The target is TusB, a subunit of the sulfur transfer complex, from the aphid symbiont Buchnera aphidicola; the chain used may be one domain of it. In bacteria, this complex helps relay sulfur for tRNA modification. The binder is an 82-residue minibinder. Nothing here was measured at the bench: structures and outcomes alike are computed.

Target sequence: MLHILLHSPYKISIKSLLSLSSETDDLVCIQDGVILGIKNNIYFKKIHFFFKIIYFLEDDLYARGLYKFILKSDKIIDYNCFVKLTAKHKKSITW

Starting binder sequence: GLLEELEEAIEEESAKDILSQAVAIRAERQAELEELGLYEVFMNFLEENEDIFDEEDEEELDEKAEEIGQKLQELKEKLENQ

Computed backbone of the complex, before any changes:
């Protein structure tokens, strides 16, 4: 299953996100969800073990001025990769 | 709200955690900070301190935590006086 985080991790129920996650699930952060990728983010520390891979949409990072404050990671993706990721999973849930 | 989020950031014990929450507040509250005339001050504060994420010296980090916590407190107080 693909989880799509649209809202800030500060504005959603992390408990609910983790209760619906499985170790084979991926998370993709878009819009305000990219806040999760900020260095030393407290919610990232809590949740990263519950997902196979966590992705961040680069356009939304740039729009929020976050490029200097993010984890250096191979998991920053463009829109084309996002589309492929959504097509790869049978089911998705948004937050 | 913004005041509560600033208080939560100031209460963090480490400089890296304080800065991380401040970065999140700026990104999440951009429109509100722009209306208050505080966005660029906040942005400059964060960019001046971004190297804290790479600092490993505990004494330097303790000094930075006090410094950036006080700067955030000053920003919070400006907000309360508006």
């Amino acid at each position: 299953m693909l989880h799509i985080l649209l809202h800030s991790p500060y504005k959603i129920s992390i408990k609910s996100l983790l209760s619906l996650s499985s170790e084979t699930d991926d998370l993709v952060c878009i819009q305000d969800g990219v806040i999760l990728g900020i260095k030393n983010n407290i919610y990232f520390k809590k949740i990263h073990f519950f997902f196979k891979i966590i992705y961040f949409l680069e356009d939304d990072l740039y729009a929020r001025g976050l490029y200097k404050f993010i984890l250096k990671s191979d998991k920053i993706i463009d829109y084309n990769c996002f589309v492929k990721l959504t097509a790869k999973h049978k089911k998705s849930i948004t937050w | 709200g913004l005041l509560e989020e600033l208080e939560e950031a100031i209460e963090e014990e480490s400089a890296k955690d304080i800065l991380s929450q401040a970065v999140a507040i700026r990104a999440e509250r951009q429109a509100e900070l722009e209306e208050l005339g505080l966005y660029e001050v906040f942005m400059n504060f964060l960019e001046e301190n971004e190297d804290i994420f790479d600092e490993e010296d505990e004494e330097e980090l303790d000094e930075k935590a006090e410094e950036i916590g006080q700067k955030l407190q000053e920003l919070k107080e400006k907000l309360e006086n508006q």

The site on the target combines short helical stretches, with Ile35, Ala63 and Arg64, and loops: Ser8 to Lys11, Ile38 to Ile42, and Gly65 to Phe69. It is greasy in places, with lysines around it.

The starting binder meets it mostly through helix 2. Binder Ala27 rests against target Ile35 and Leu66, Ala24 against Tyr10, and Val23 against Ile38 and Phe69. Binder Asp17 and Glu28 pair with target Lys45 and Lys11. Ser20 hydrogen-bonds to the loop backbone at Lys39 to Asn41. From helix 3, binder Phe53 touches target Lys39 and Phe69. This is the first "current lead"; each design below changes whichever lead stands at that point.

## Ala24Ile + Ala27Val

Both mutations enlarge small helix 2 residues facing the target. Is binding to the target worse or better with Ala24Ile + Ala27Val?

Result: Much worse, by prediction; the current lead stays. The alanines touch target Tyr10, Ile35 and Leu66, but the new complex is modelled too uncertainly to read replacement contacts. The added bulk may not fit.

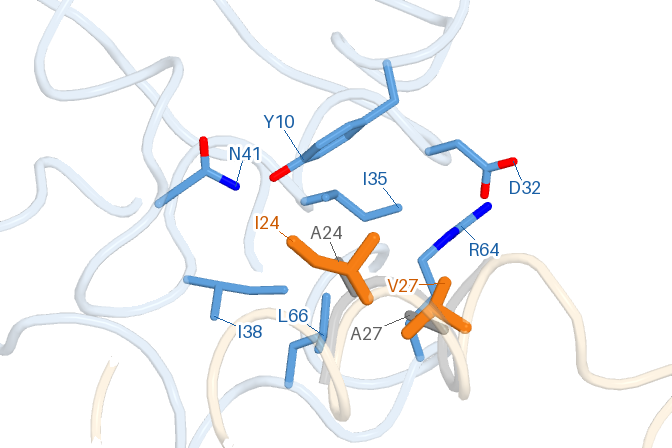
Binder mutations Ala24Ile and Ala27Val, old side chains gray and new ones orange, near target Tyr10, Ile35 and Leu66 in blue. In every panel, a dashed line is a polar contact in that particular model; the text goes by what most predictions agree on, which may be fewer bonds.

## Val23Trp + Ala27Lys

Now helix 2 receives a large aromatic and a long, charged chain. Is binding lost with Val23Trp + Ala27Lys?

Result: Yes, a large decline is predicted, and the current lead stays. Val23 sits on target Ile38 and Phe69, and Ala27 on Ile35 and Leu66. No trustworthy placement emerges for the variant. Lysine's charge probably suits that greasy patch poorly.

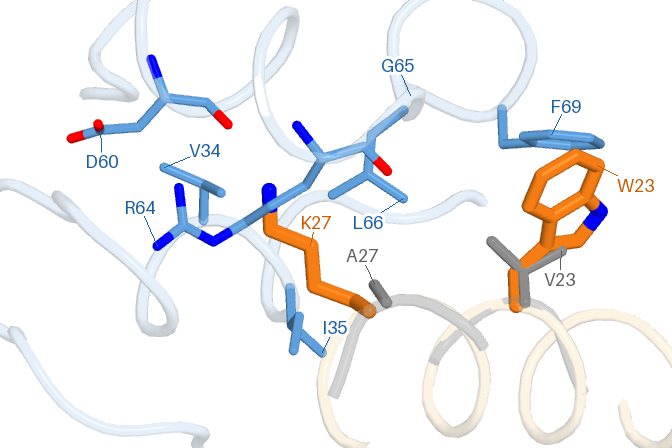
Binder mutations Val23Trp and Ala27Lys, laid onto the earlier design's pose, near target Ile35, Leu66 and Phe69.

## Glu28Trp + Phe53Tyr

One mutation swaps an acid on helix 2 for a large aromatic; the other adds a hydroxyl on helix 3. Classify the effect of Glu28Trp + Phe53Tyr on binding to the target as increased, decreased, or unchanged.

Result: Decreased, according to the prediction; the current lead stays. Glu28 gives up its salt bridge to target Lys11, while Trp28 touches Ser8, Tyr10, Lys11 and Ile35. Tyr53 keeps Phe53's contacts. With more contacts at position 28, the tally does not explain the decline.

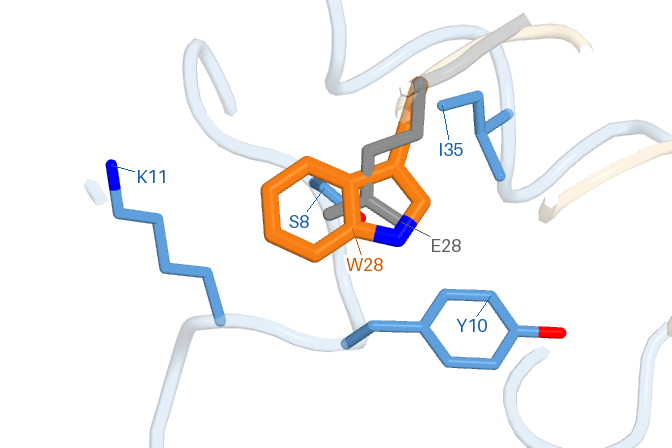
Binder mutation Glu28Trp with target Ser8, Tyr10, Lys11 and Ile35.

## Ala27Tyr + Glu28Asp

Here a small residue becomes a large one, and its acidic neighbor gets shorter. Does Ala27Tyr + Glu28Asp cost us anything in binding to the target?

Result: Yes, a large loss is predicted; the current lead stays. Tyr27 reaches the target backbone at Arg64 and Gly65 but no longer touches Ile35. Asp28 bonds to Ser8 and drops the salt bridge to Lys11, perhaps because its side chain is shorter.

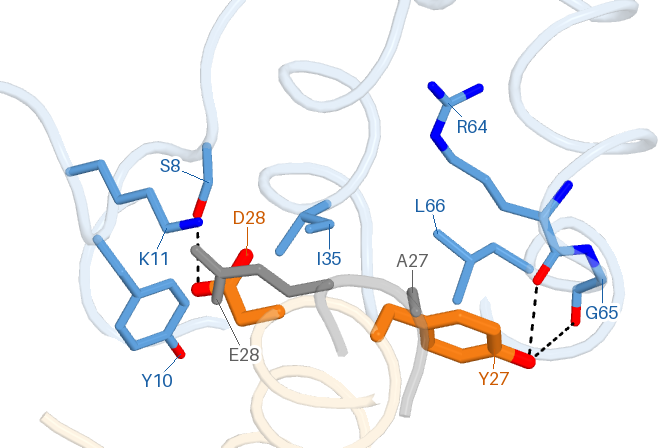
Binder mutations Ala27Tyr and Glu28Asp with target Ser8, Lys11, Ile35, Arg64, Gly65 and Leu66.

## Glu28Tyr + Phe53Tyr

Tyrosine enters at two positions, one on helix 2 and one on helix 3. Would the Glu28Tyr + Phe53Tyr variant be a stronger or a weaker candidate for binding the target?

Result: Much weaker, it is predicted; the current lead stays. Tyr28 touches target Ser8 and Lys11 but has no salt bridge. Tyr53 shifts from Phe69 toward Asn40, keeping Lys39. Losing a greasy contact may hurt, though the two mutations cannot be separated.

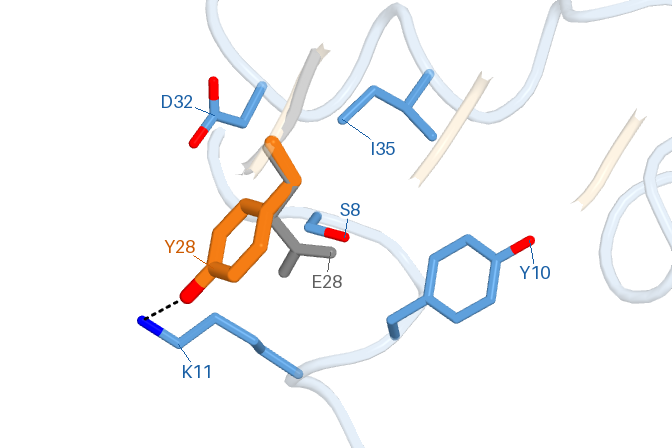
Binder mutation Glu28Tyr with target Ser8, Tyr10, Lys11, Asp32 and Ile35.

## Asp17Ser + Leu46Phe

An acid near the start of helix 2 becomes a small polar residue, while a helix 3 leucine becomes aromatic. Is binding to the target worse or better with Asp17Ser + Leu46Phe?

Result: Much worse, in the model's estimate; the current lead stays. Asp17 bonds to target Asn40 and pairs with Lys45; Ser17 only grazes Asn40 and Ile42. Position 46 makes slight contact with Phe69 either way. Serine has no charge to offer Lys45, a likely part of the loss.

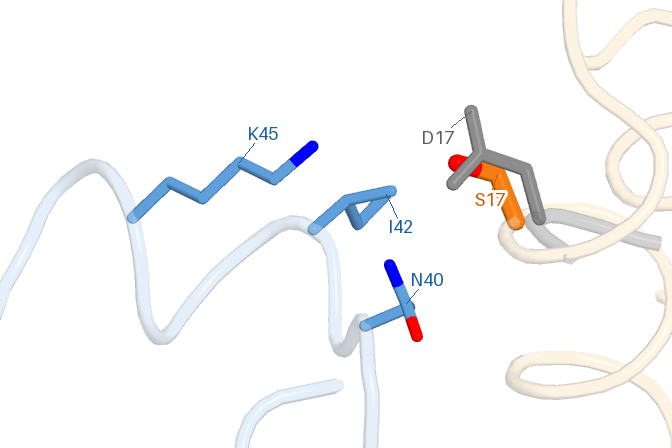
Binder mutation Asp17Ser with target Asn40, Ile42 and Lys45.

## Ala27Trp + Glu50Tyr

Two aromatics arrive, one replacing alanine on helix 2, the other an acid on helix 3. Is binding lost with Ala27Trp + Glu50Tyr?

Result: Yes, a steep decline is predicted; the current lead stays. Ala27 touches target Ile35 and Leu66, and Glu50 lies lightly near Lys68 and Phe69. The variant's pose is too doubtful to show what replaces them. Tryptophan may simply be too big beside this surface.

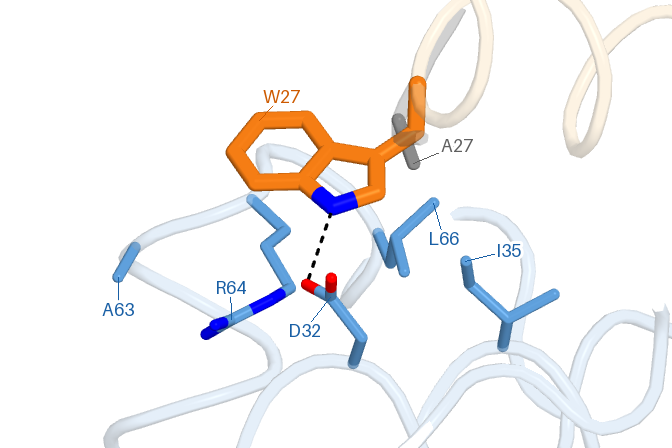
Binder mutation Ala27Trp with target Asp32, Ile35, Ala63, Arg64 and Leu66.

## Asp17Glu + Phe53Asp

Position 17 keeps its charge but gains length; position 53 trades an aromatic for an acid. Classify the effect of Asp17Glu + Phe53Asp on binding to the target as increased, decreased, or unchanged.

Result: Decreased, and strongly, by prediction; the current lead stays. Glu17 keeps the salt bridge to target Lys45 but loses the bond to Asn40. Asp53 bonds to Asn40 instead and leaves Phe69. A charged side chain is probably a poor partner for that phenylalanine.

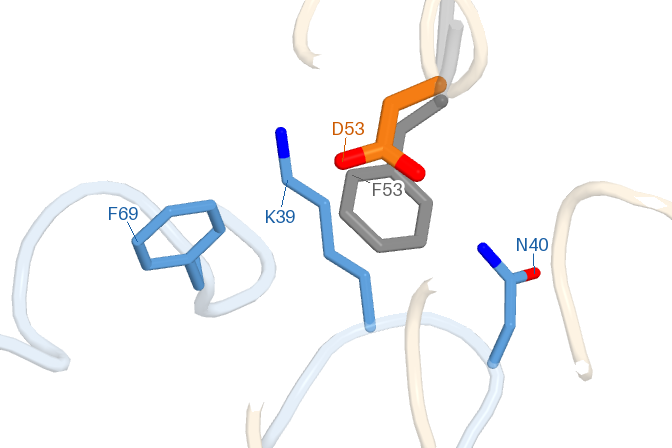
Binder mutation Phe53Asp with target Lys39, Asn40 and Phe69.

## Ser20Thr + Ala24Tyr

Serine gains a methyl group, and alanine one turn along becomes tyrosine. Does Ser20Thr + Ala24Tyr cost us anything in binding to the target?

Result: Yes, a large loss is expected; the current lead stays. Ser20 bonds to the target backbone at Lys39, Asn40 and Asn41, and Ala24 touches Tyr10. The modelled variant settles into no dependable arrangement. Both replacements are larger, so crowding is a plausible cause.

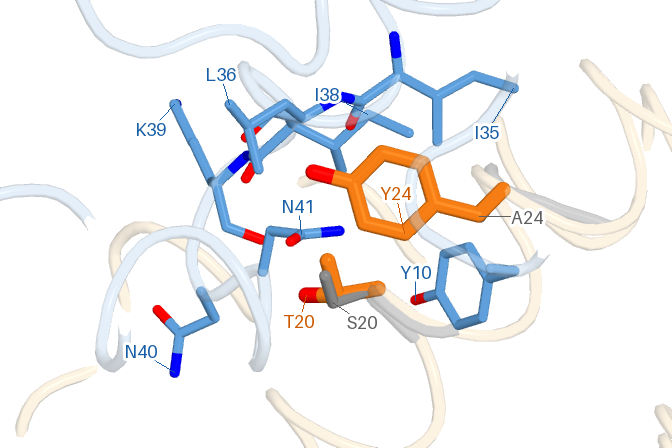
Binder mutations Ser20Thr and Ala24Tyr, laid onto the earlier design's pose, near target Tyr10, Lys39, Asn40 and Asn41.

## Glu28Lys + Glu47Asp

Position 28 reverses its charge, and an acid on helix 3 is shortened. Would the Glu28Lys + Glu47Asp variant be a stronger or a weaker candidate for binding the target?

Result: Much weaker, the prediction says; the current lead stays. Glu28 pairs with target Lys11, and Glu47 lies near Lys68 without firm contact. The new pose cannot be relied on, but a lysine facing Lys11 would likely be repelled.

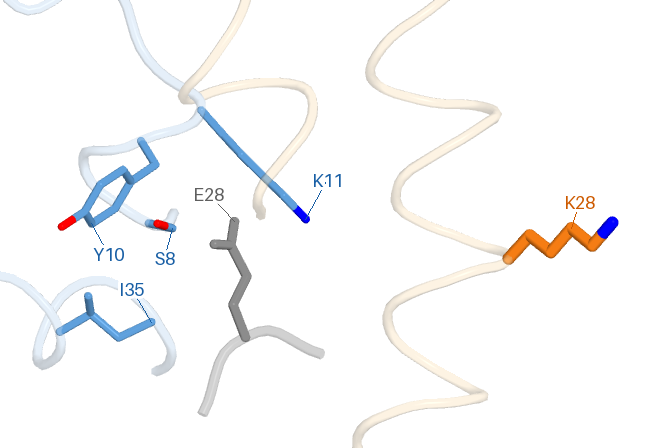
Binder mutation Glu28Lys, laid onto the earlier design's pose, near target Ser8, Tyr10, Lys11 and Ile35.

## Ala27Asp + Asp54Tyr

An acid replaces alanine on helix 2, and an acid on helix 3 becomes aromatic. Is binding to the target worse or better with Ala27Asp + Asp54Tyr?

Result: Much worse, as predicted; the current lead stays. Ala27 touches target Ile35 and Leu66, while Asp54 sits loosely by Lys39. The variant yields no pose worth interpreting. A charge against two greasy residues is probably unwelcome.

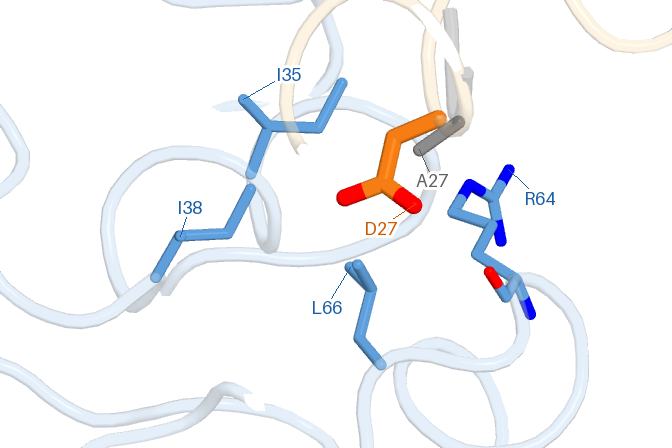
Binder mutation Ala27Asp, laid onto the earlier design's pose, near target Ile35, Ile38, Arg64 and Leu66.

## Ala27Leu + Glu50Lys

Position 27 becomes larger but stays greasy; position 50 switches from negative to positive. Is binding lost with Ala27Leu + Glu50Lys?

Result: Yes, a large drop is predicted; the current lead stays. Leu27 keeps target Ile35 and Leu66 and adds Arg64. Lys50 touches Phe69 but brings its positive charge close to Lys68, which may count against it. A new salt bridge from binder Asp54 to Lys39 does not rescue the design.

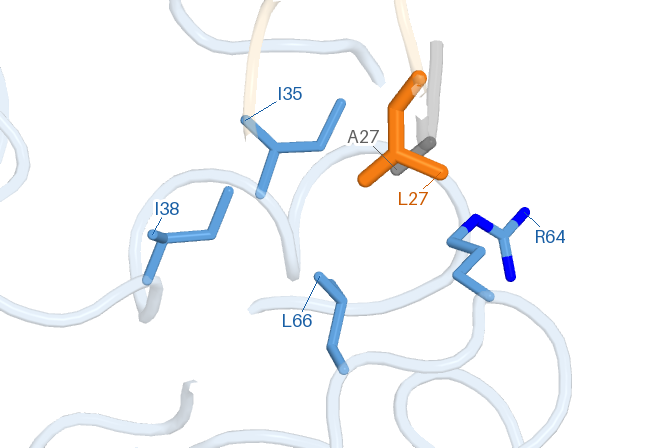
Binder mutation Ala27Leu with target Ile35, Ile38, Arg64 and Leu66.

## Glu50Arg + Phe53Thr

On helix 3, an acid becomes basic and an aromatic becomes small and polar. Classify the effect of Glu50Arg + Phe53Thr on binding to the target as increased, decreased, or unchanged.

Result: Decreased, by a wide margin in the prediction; the current lead stays. Glu50 lies near target Lys68 and Phe69, and Phe53 touches Lys39 and Phe69. The variant's contacts are too uncertain to list. Arginine near Lys68 would put like charges together.

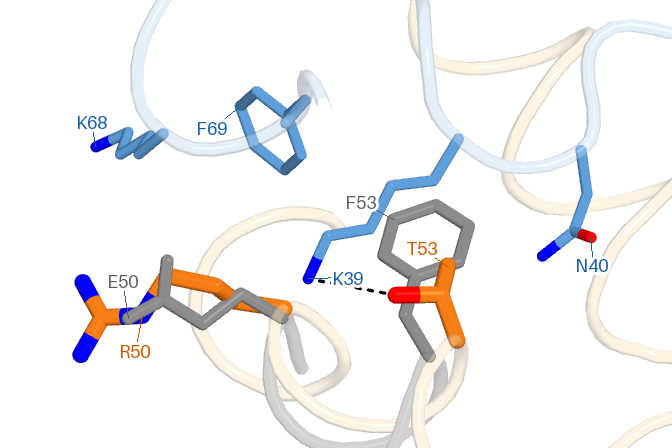
Binder mutations Glu50Arg and Phe53Thr with target Lys39, Asn40, Lys68 and Phe69.

## Leu38Met + Asn49Tyr

Neither of these binder positions has a steady contact with the target. Does Leu38Met + Asn49Tyr cost us anything in binding to the target?

Result: No, a gain is predicted, and this design becomes the current lead. The mutated residues still touch nothing on the target. Elsewhere, binder Met43 now meets Gly65 and Phe69, and Glu47 meets Lys68, while Arg26 loses its bond to the backbone of Gly65. These shifts do not establish why the design improves.

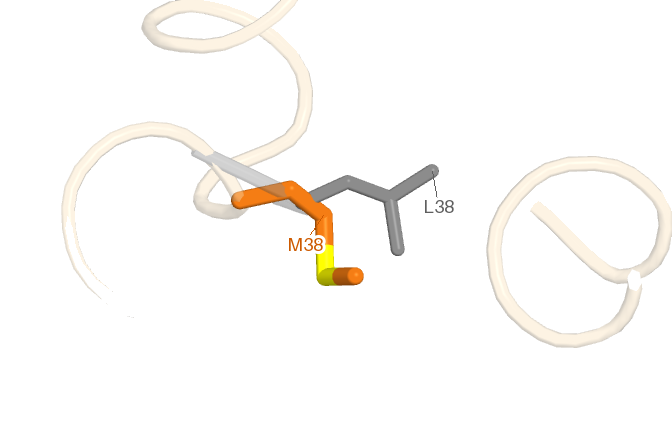
Binder mutation Leu38Met, with no target residue close enough to be drawn.

## Gln21Phe + Leu46Ala

On the new lead, a polar helix 2 residue becomes aromatic and a helix 3 leucine is trimmed. Would the Gln21Phe + Leu46Ala variant be a stronger or a weaker candidate for binding the target?

Result: Stronger, it is predicted, and it becomes the current lead. Gln21 barely reaches target Tyr10 and Ile42; Phe21 settles against Tyr10, a likely aromatic match. Ala46 still touches Phe69. Binder Arg26 and Phe53 gain contacts, while Met43 and Glu47 lose theirs.

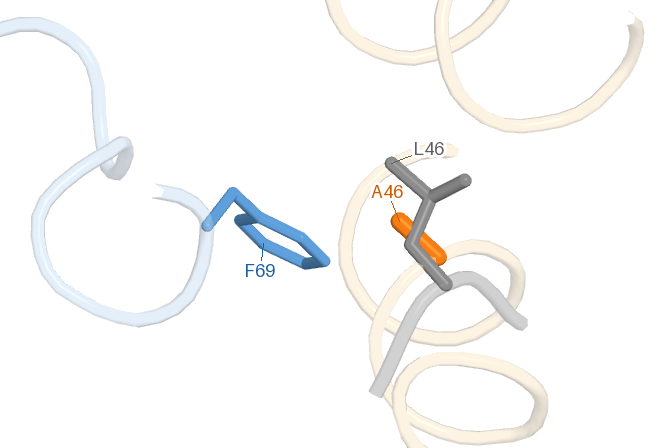
Binder mutation Leu46Ala with target Phe69.

## Glu40Asp + Glu50Ile

One helix 3 acid is shortened, and another becomes greasy. Is binding to the target worse or better with Glu40Asp + Glu50Ile?

Result: Much worse, by prediction; the current lead stays. Glu40 has no steady target contact, and Glu50 touches Phe69. The variant's pose is unreliable. Ile50 gives up a negative charge near target Lys68, which may matter.

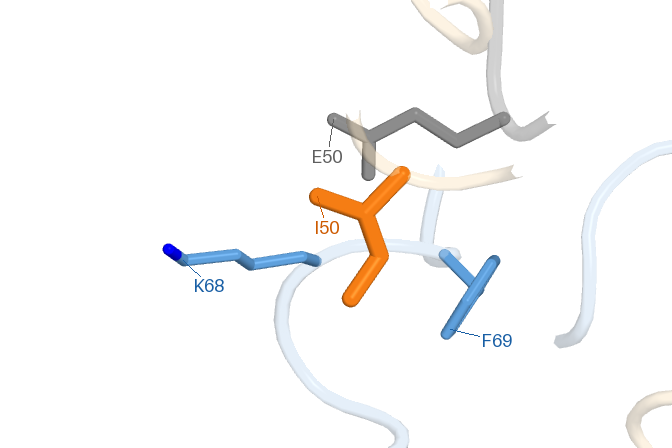
Binder mutation Glu50Ile with target Lys68 and Phe69.

## Glu28Met + Arg29His

In the current lead, Glu28 bonds to target Ser8 and pairs with Lys11; Arg29 sits near Lys11 too. Is binding lost with Glu28Met + Arg29His?

Result: No, it is predicted to improve, and this design becomes the current lead. Met28 gives up the polar links and touches Ser8, Tyr10 and Ile35. His29 makes no steady contact, so Arg29's like charge beside Lys11 is gone, a possible benefit. Binder Met43 regains Gly65 and Phe69, while Arg26 and Phe53 lose contacts.

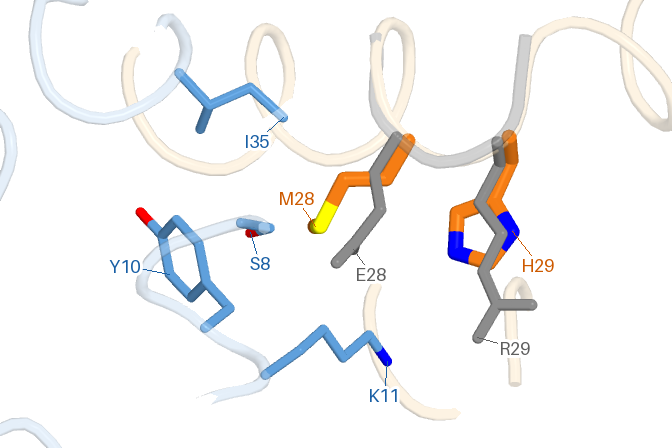
Binder mutations Glu28Met and Arg29His with target Ser8, Tyr10, Lys11 and Ile35.

## Met28Asp + Phe42Tyr

Position 28 becomes acidic again, and Phe42, away from the target, gains a hydroxyl. Classify the effect of Met28Asp + Phe42Tyr on binding to the target as increased, decreased, or unchanged.

Result: Decreased, strongly, by prediction; the current lead stays. Asp28 bonds to target Ser8 and touches Ile35 but loses Tyr10. It also sits near target Asp32, where like charges probably repel. Binder Lys16 and Met43 lose contacts as well.

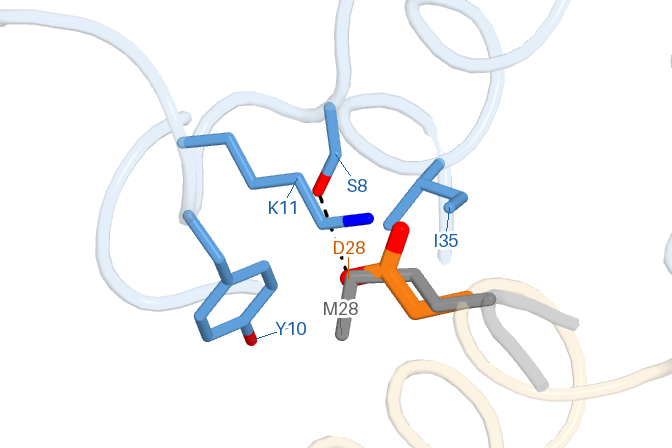
Binder mutation Met28Asp with target Ser8, Tyr10, Lys11 and Ile35.

## What this target wants from a binder

The best design overall is the one made by Glu28Met + Arg29His, carrying all three accepted pairs. It is predicted to be far better than the start, with a confidently modelled interface.

Final binder sequence: GLLEELEEAIEEESAKDILSFAVAIRAMHQAELEELGMYEVFMNFAEEYEDIFDEEDEEELDEKAEEIGQKLQELKEKLENQ

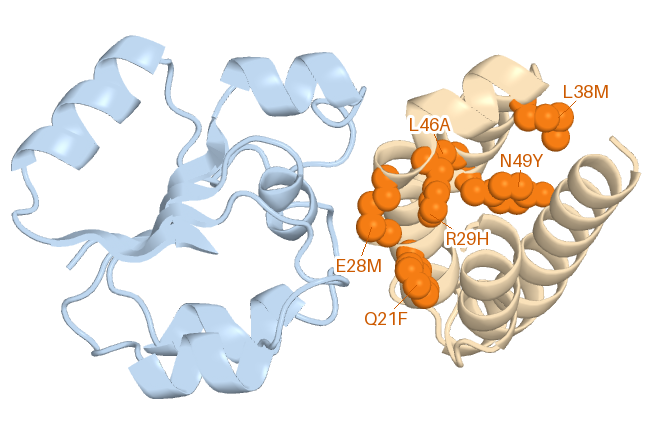
The whole final complex, target pale blue and binder pale orange, with side chains that differ from the start as orange spheres.

The predictions favor a close-fitting helix 2. Keep alanine at 24 and 27, facing target Tyr10, Ile35, Arg64 and Leu66: every replacement tried was larger and fell far behind, though always with a partner mutation. Keep Ser20 for the loop backbone and Asp17 for Asn40; both Ser17 and Glu17 lost that bond. Phenylalanine at 21 suits Tyr10.

At 28, methionine is favored, but only alongside His29. Aspartate failed twice despite reaching Ser8, lysine risks repulsion from Lys11, and tryptophan shows that more contacts need not help.

On helix 3, target Phe69 favors greasy neighbors: Met43, a small Ala46 and Phe53. Retain acids at 47 and 50 near Lys68; avoid positive charge there. Because mutations came in pairs, these remain computed preferences for combinations, not proven effects of single residues.